# A minibinder at the surface of a DUF2442 protein

The starting design is a 69-residue minibinder with three helices, the first two of which rest against its target, a DUF2442 domain-containing protein from Rubrivirga sp.

Target sequence: MPGTTAPAPALPDGDRTAPTEPEPVSAFVNASVLTVSLSDGRIVIAPLDWYPRLAYGTDEERAAVHLTWGGLHWHDLDVDISVRGLLDGRRSVETAESLAAWGALVDRRRAQLAAGEEPEPFAPHLPLPDWWDEDDEEE

Starting design: SYIMMFDYHFRLYWKFTKKKNPSKEQRQKFIKMQEDFINELKDKGVELSPIYQEKLQMMKDYLEELKKQ

A model of the two together, with the target as the first chain:
């Protein structure tokens, strides 16, 4: 059947599609837990300390969650939590070194926002090009 | 992934806009690096979300401005 999820020309009893991953419907974060309601009626509650980046966030930063297909995203904390990860009970496995580098970037972003400046974007910590600092004066 | 490399190049763009008096050589190398990446995205047919399309346009606009110097 082109372009439809409606009943195929299958037998009357055979209109069940394979399960799809449910979508997030709502999400709430407080100091103790992340609570996510899913489109299939399940509610998943996870300890906040499973997600050190969320724990580092302010109340405002944690509340600024964006619901995406398949997960949750916090723009100001650069956190992505998938529905599959929630259902599988996955925790952050980020190293202390990586978390510290991320936290320093968050601190700089907060200062830039408070100063009315464009905040430094999140990005992987890859080396700058070799020529980047030639004749450059860092501020 | 192309998203990870996009975020890397976008941060380099952001950082370059903050440079104080980049040399002619730094500008030329930056332009080449950014254009090579943009051309790779086009050659590979990478589809970008509207947010990434906006960021790409910001990068392109800056490159055109930089070439005028």
């Amino acid at each position: 059947m082109p372009g439809t999820t409606a009943p195929a020309p299958a037998l009357p009893d055979g209109d069940r599609t394979a399960p799809t991953e449910p979508e997030p419907v709502s999400a709430f974060v407080n100091a103790s837990v992340l609570t996510v309601s899913l489109s299939d009626g399940r509610i998943v509650i996870a300890p906040l300390d499973w997600y050190p980046r969320l724990a580092y966030g302010t109340d405002e930063e944690r509340a600024a969650v964006h619901l995406t297909w398949g997960g949750l995203h916090w723009h100001d904390l650069d956190v992505d939590i998938s529905v599959r990860g929630l259902l599988d009970g996955r925790r952050s496995v980020e190293t202390a070194e990586s978390l510290a580098a991320w936290g320093a970037l968050v601190d700089r972003r907060r200062a830039q926002l408070a100063a009315g400046e464009e905040p430094e974007p999140f990005a992987p910590h890859l080396p700058l090009p070799d020529w980047w600092d030639e004749d450059d004066e860092e501020e | 992934s192309y998203i990870m490399m996009f975020d890397y190049h976008f941060r380099l763009y952001w950082k370059f806009t903050k440079k104080k008096n980049p040399s002619k050589e730094q500008r030329q190398k930056f332009i080449k690096m950014q254009e090579d990446f943009i051309n790779e995205l086009k050659d590979k047919g990478v589809e970008l979300s509207p947010i990434y399309q906006e960021k790409l346009q910001m990068m392109k606009d800056y490159l055109e401005e930089l070439k005028k110097q």

The binder lies along a proline-rich loop near the target's C-terminus. Its first helix follows the target from Glu118 to Trp132, while binder Lys29, Phe30 and Met33, on the second helix, gather around target Trp131.

Every effect reported here, like every structure, is computed rather than measured. Each design is compared with the template, the best design so far, and its edits carry forward only if it does better. Residues are the binder's unless marked as the target's.

## The first two helices and the target's long loop

The edit F16M gives a looser predicted hold on the target. Methionine still touches target Trp132 from the first helix, but the binder shifts and Met33 loses target Trp131. A flexible chain may brace against the tryptophan less well than a flat aromatic ring.

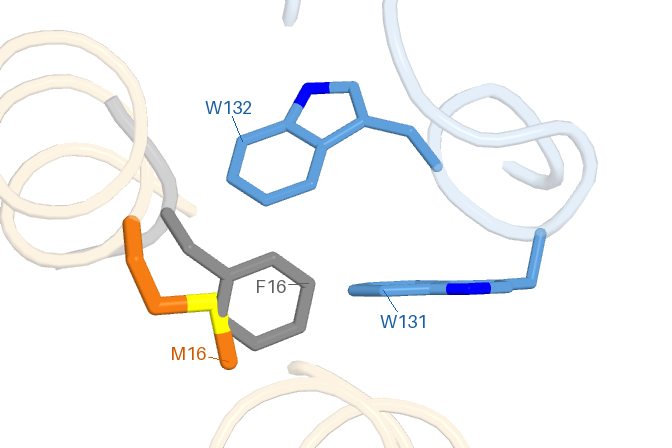
F16M near target Trp131 and Trp132, with the old side chain gray, the new one orange and target residues blue. The close-ups each come from a single predicted structure, whose polar contacts are dashed; the text counts only contacts that most of the models share.

If F10Q/R11Y/F30K is made, the binder is expected to bind far worse. Gln10 only grazes target Pro121, where phenylalanine rested, and Tyr11 gives up arginine's salt bridge to target Glu120. Lys30 still meets target Trp131 in the shifted pose, but brings a charge to a hydrophobic contact. Any of these could be responsible.

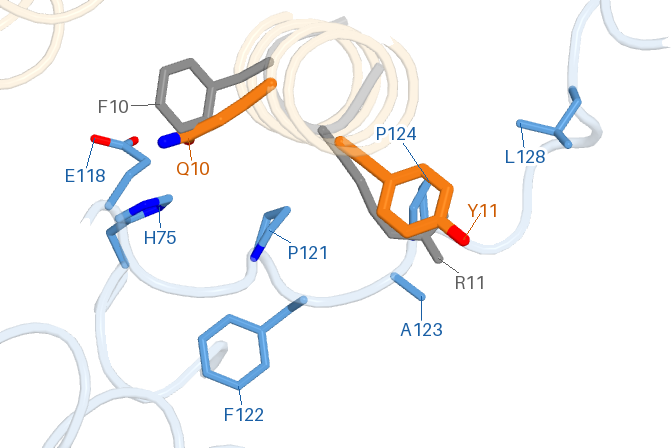
R11Y and F10Q near target Pro121, Ala123 and Pro124, with the old binder overlaid on the new pose.

Predicted binding under D7E/K19R/F30Y is impaired. Arg19, in the loop after the first helix, keeps lysine's bonds to target Trp132 and Asp136, and Tyr30 stays against target Trp131. However, Glu7 sits near the like-charged target Asp78, and the pose shifts, separating Arg11 from target Glu120. Repulsion is one plausible cause, though the edits cannot be judged separately.

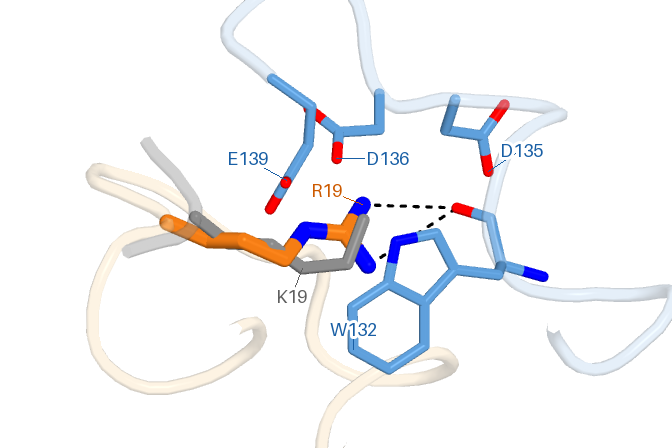
K19R near target Trp132 and Asp136, with the old binder overlaid on the new pose.

When K29V is modelled, the complex is greatly destabilized. Lys29 lies against target Trp131 in the template, but the edited binder cannot be placed reliably, so its contacts are unknown. Valine may be too short to cover the ring, and its branching suits helices poorly.

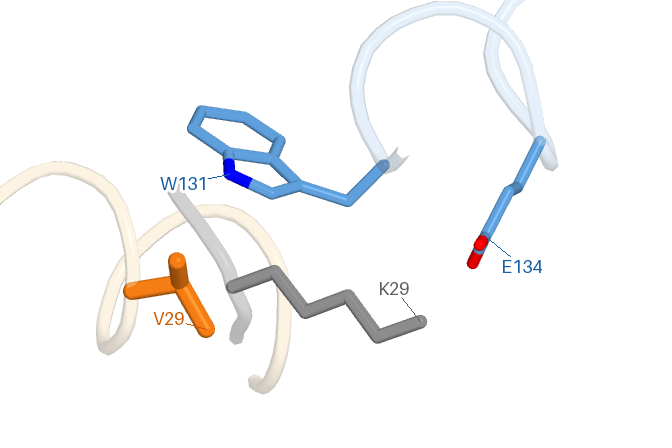
K29V with target Trp131 and Glu134.

With F10H, the predicted hold on the target is tighter. Position 10 leaves target Pro121 and hydrogen-bonds to target Asp80, on a strand. The binder resettles: Trp14 bonds to target His73, and Arg11 trades its salt bridge for a hydrogen bond to the backbone of target Leu126. Histidine keeps a ring while adding a hydrogen-bond donor, which probably favors this pose. This design becomes the template.

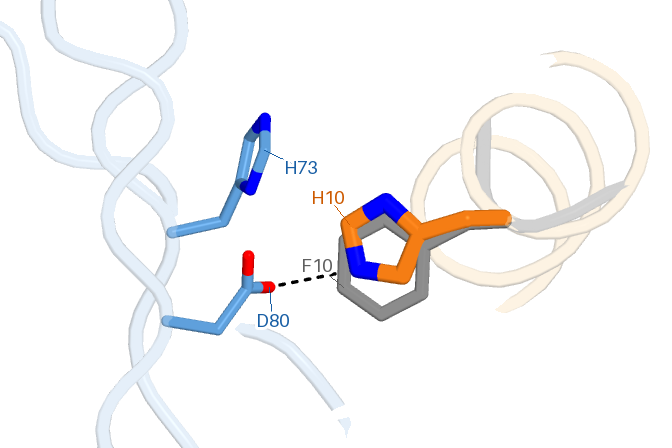
F10H near target His73 and Asp80, with the old binder overlaid on the new pose.

If Y13M/K19Y is made, binding is predicted to be far worse. Tyr13 brushes target Thr68, Trp69 and Asp80, whereas methionine finds no lasting partner. Tyr19 stays against target Trp132, but moves its hydrogen bond to the backbone of target Asp133 and loses the salt bridge to target Asp136. Removing a positive charge beside this acidic stretch may hurt, as may removing the ring at position 13.

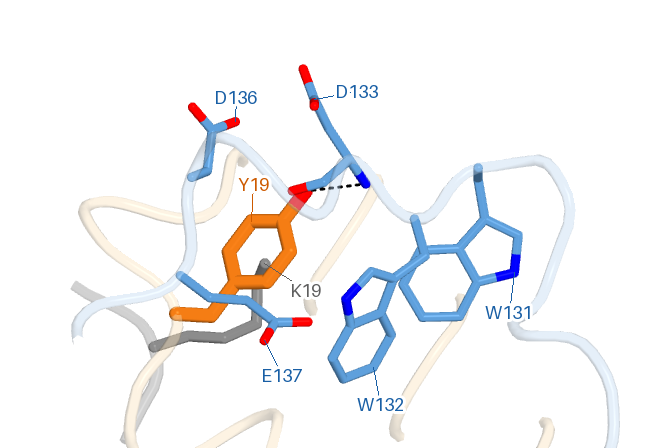
K19Y near target Trp132, Asp133 and Asp136.

## The third helix and the target's strands

Predicted binding under D61W/E65H is improved. Both original acids touch target Trp69. Trp61 keeps that contact and reaches target Arg84, while His65 adds a hydrogen bond to target Trp69. Rings plausibly make better neighbors for a tryptophan than carboxylates do. Both edits enter the template, their separate contributions unknown.

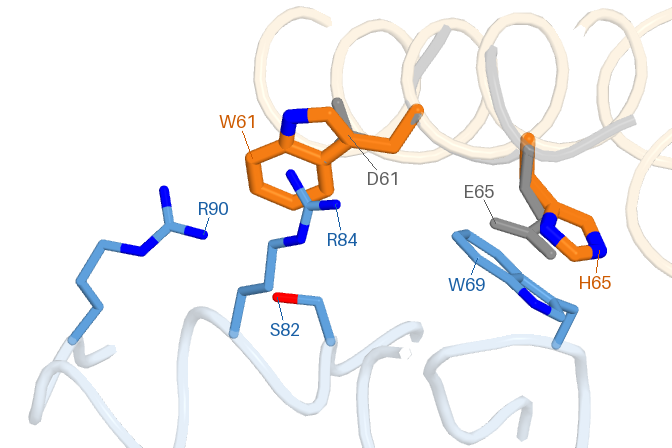
D61W and E65H near target Trp69 and Arg84.

When K20Q/M58E is modelled, the complex is much less stable. Loop position 20 has no steady partner before or after. Met58 lies across target Asp80, Ile81 and Ser82, and glutamate replaces all this with a hydrogen bond to the serine. Lost packing and a new negative charge near the aspartate make M58E the likelier cause.

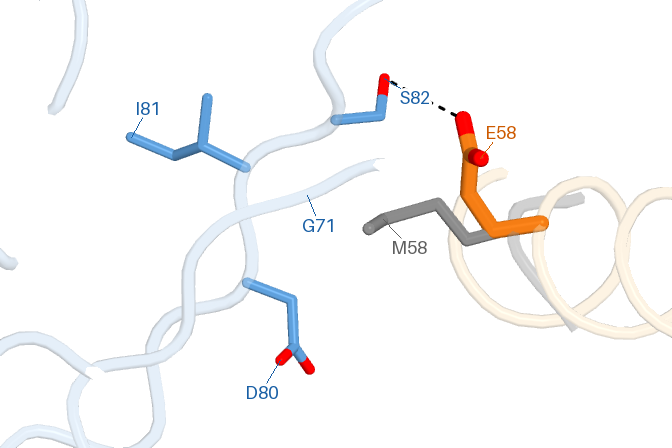
M58E near target Asp80, Ile81 and Ser82.

## Around the target's tryptophans

The edits D7K/K18Q/Q26L give a tighter predicted hold. Lys7 stays against target Ala123, and Gln18 exchanges a hydrogen bond to target His66 for one to the backbone of target Leu67. On the second helix, Leu26 replaces glutamine's bonds to the target backbone with packing against target Trp131 and Asp135. Nearby, Ser23 gains hydrogen bonds to target Asp135, and Lys19 pairs with target Asp133. The acidic loop may fit better this way, and all three edits join the template.

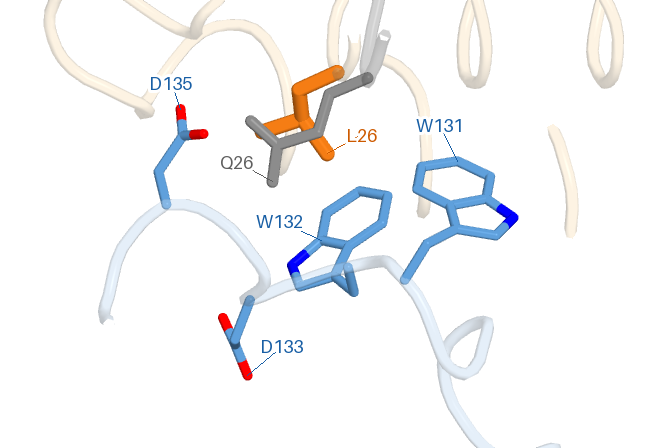
Q26L near target Trp131, Trp132 and Asp135.

If F16L is made, the binder is expected to bind far worse. Leucine still meets target Trp132, but contacts rearrange along the first helix: Trp14 moves its hydrogen bond from target His73 to target His75, and Thr17 loses target Thr68. Together with F16M, this suggests that position 16 needs the ring's shape as well as its hydrophobicity.

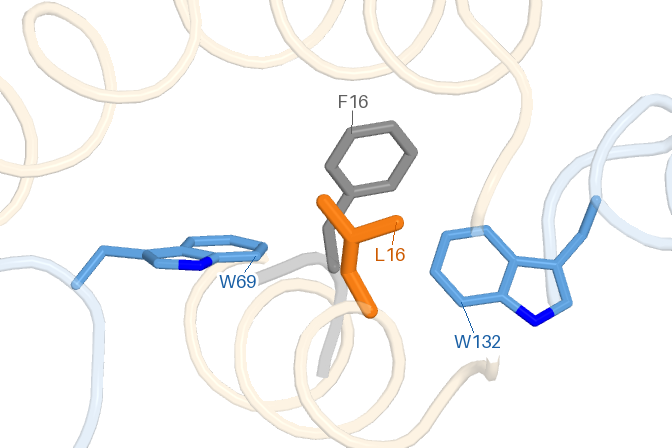
F16L with target Trp69 and Trp132.

Predicted binding under Y62V is greatly impaired. Valine, like tyrosine, touches target Trp69 from the third helix, but Thr17, Gln18 and Glu54 lose their respective contacts with target Thr68, Leu67 and Val93. The large ring may help set how both helices sit.

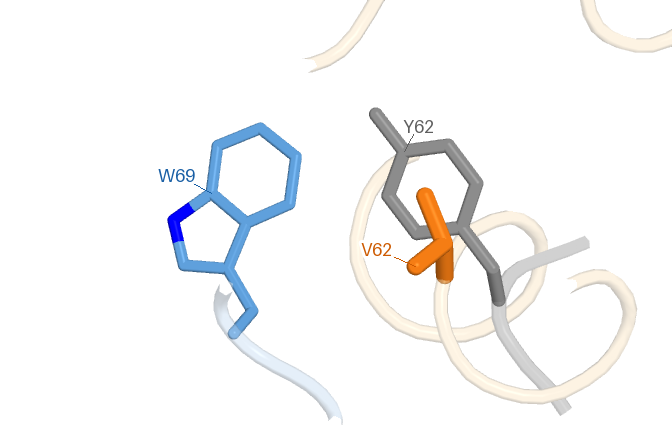
Y62V beside target Trp69.

When Q18W/H65L is modelled, the complex is strongly destabilized. Trp18 leans on target His66 and drops the bond to the backbone of target Leu67. Leu65 touches target Trp69, but its side chain cannot hydrogen-bond. Both edits leave only packing where there was a polar link, apparently a poor exchange at one site or both.

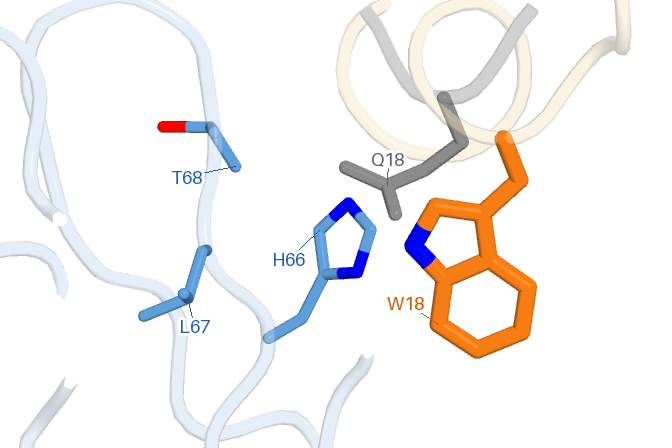
Q18W near target His66, Leu67 and Thr68.

## Target Asp80 and the flanking loops

With P22R/L26V/M58E, the predicted hold is far looser. Loop residue Pro22 only skims target Asp135, while arginine bonds to the backbone of target Trp132. Val26 keeps target Trp131 but loses target Asp135. Glu58 hardly reaches the strand that methionine covered, and His10 loses its hydrogen bond to target Asp80. Suspicion again falls on M58E, though it has not appeared alone.

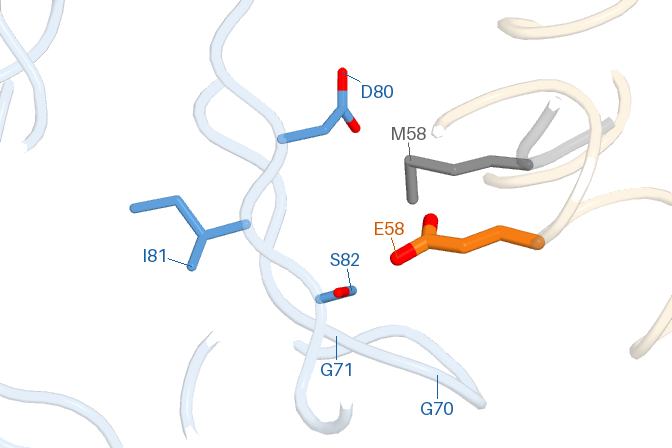
M58E with target Gly70, Asp80, Ile81 and Ser82.

If K7Q/K29L is made, the binder is predicted to bind about equally well, so the template stays. Gln7 adds a hydrogen bond to target Asp78 and contact with target Phe122. Leu29 loses the salt bridge to target Glu134 but still covers target Trp131. Set beside K29V, this suggests that reach or helix compatibility matters more than charge at position 29, although Gln7 could be masking a loss.

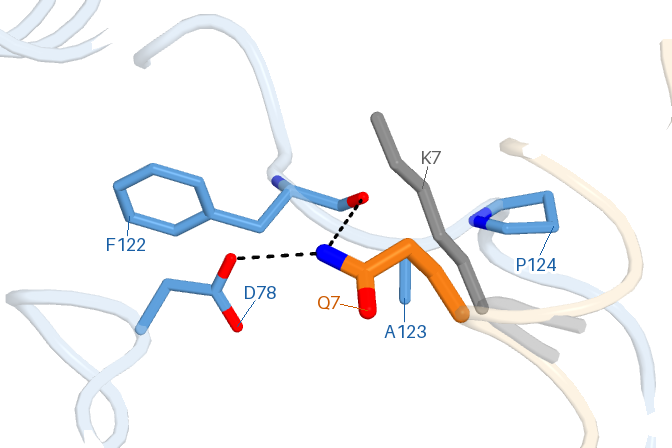
K7Q near target Asp78, Phe122 and Ala123.

Predicted binding under H10F/I51L is impaired. On the third helix, Leu51 touches target Glu94 just as isoleucine does. Phe10 rests against target Asp80 without histidine's hydrogen bond, and Lys55 loses its bond to the backbone of target Asp78. Given the earlier gain from F10H alone, the reversal at position 10 is the probable cause.

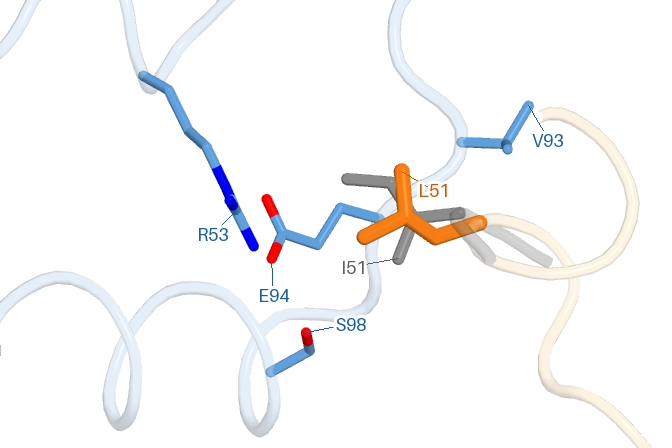
I51L near target Val93 and Glu94.

When Y8V is modelled, the complex is essentially unaffected, and the template keeps tyrosine. Valine retains the first helix's contacts with target Pro124 and Leu126. The hydrogen bond to the backbone of target Pro127 disappears, as does the contact between Leu12 and target Pro129. Nonpolar packing seems to be enough at position 8.

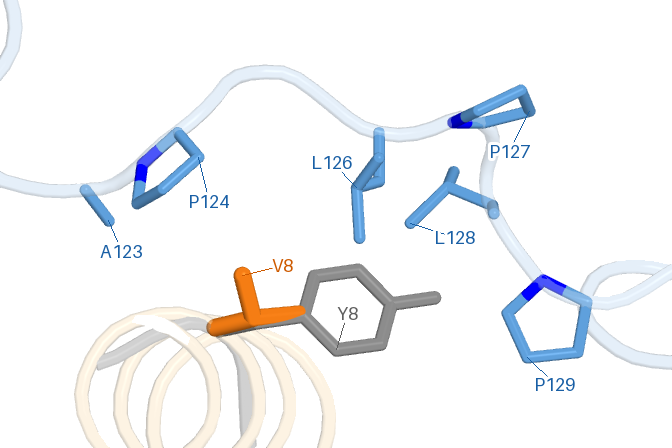
Y8V near target Pro124, Leu126 and Pro127.

## The interface as a whole

The best design is the last template, carrying D7K/F10H/K18Q/Q26L/D61W/E65H. It is predicted to bind far better than the starting design, and its interface is modelled with confidence.

Final design: SYIMMFKYHHRLYWKFTQKKNPSKELRQKFIKMQEDFINELKDKGVELSPIYQEKLQMMKWYLEHLKKQ

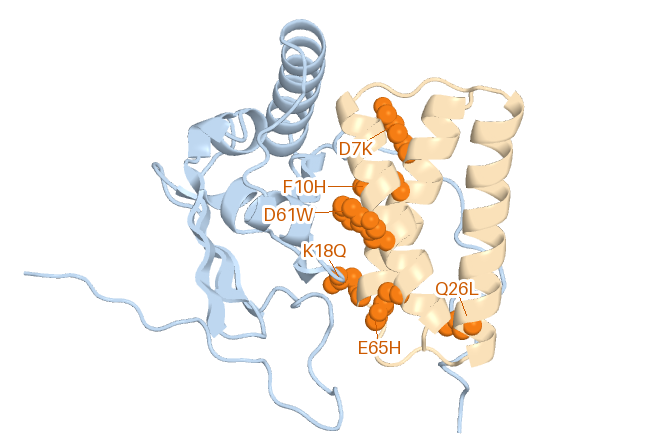
The final complex, with the target pale blue, the binder pale orange and side chains that differ from the start as orange spheres.

The predictions favor a binder that engages both the target's long loop and its strands. Along the loop, they favor aromatic Phe16 against target Trp132, and side chains with ample nonpolar surface at positions 26, 29 and 30 around target Trp131. Lys19 supplies a positive charge for the acidic residues that follow. Positions 7 and 8 appear more tolerant.

On the strands, the clearest preference is for a hydrogen-bonding histidine at position 10, facing target Asp80. Trp14 sits among the target's histidines, Gln18 offers a polar group to the backbone of target Leu67, and uncharged Met58 covers target Asp80 to Ser82. Around target Trp69 and Arg84, the predictions favor rings at positions 61, 62 and 65, though only Tyr62 is examined on its own.

They disfavor methionine or leucine at position 16 and valine at 29 or 62. Less certainly, because the evidence comes from combined edits, they also disfavor glutamate at 58 and giving up the hydrogen bonds at 18 and 65 for packing alone.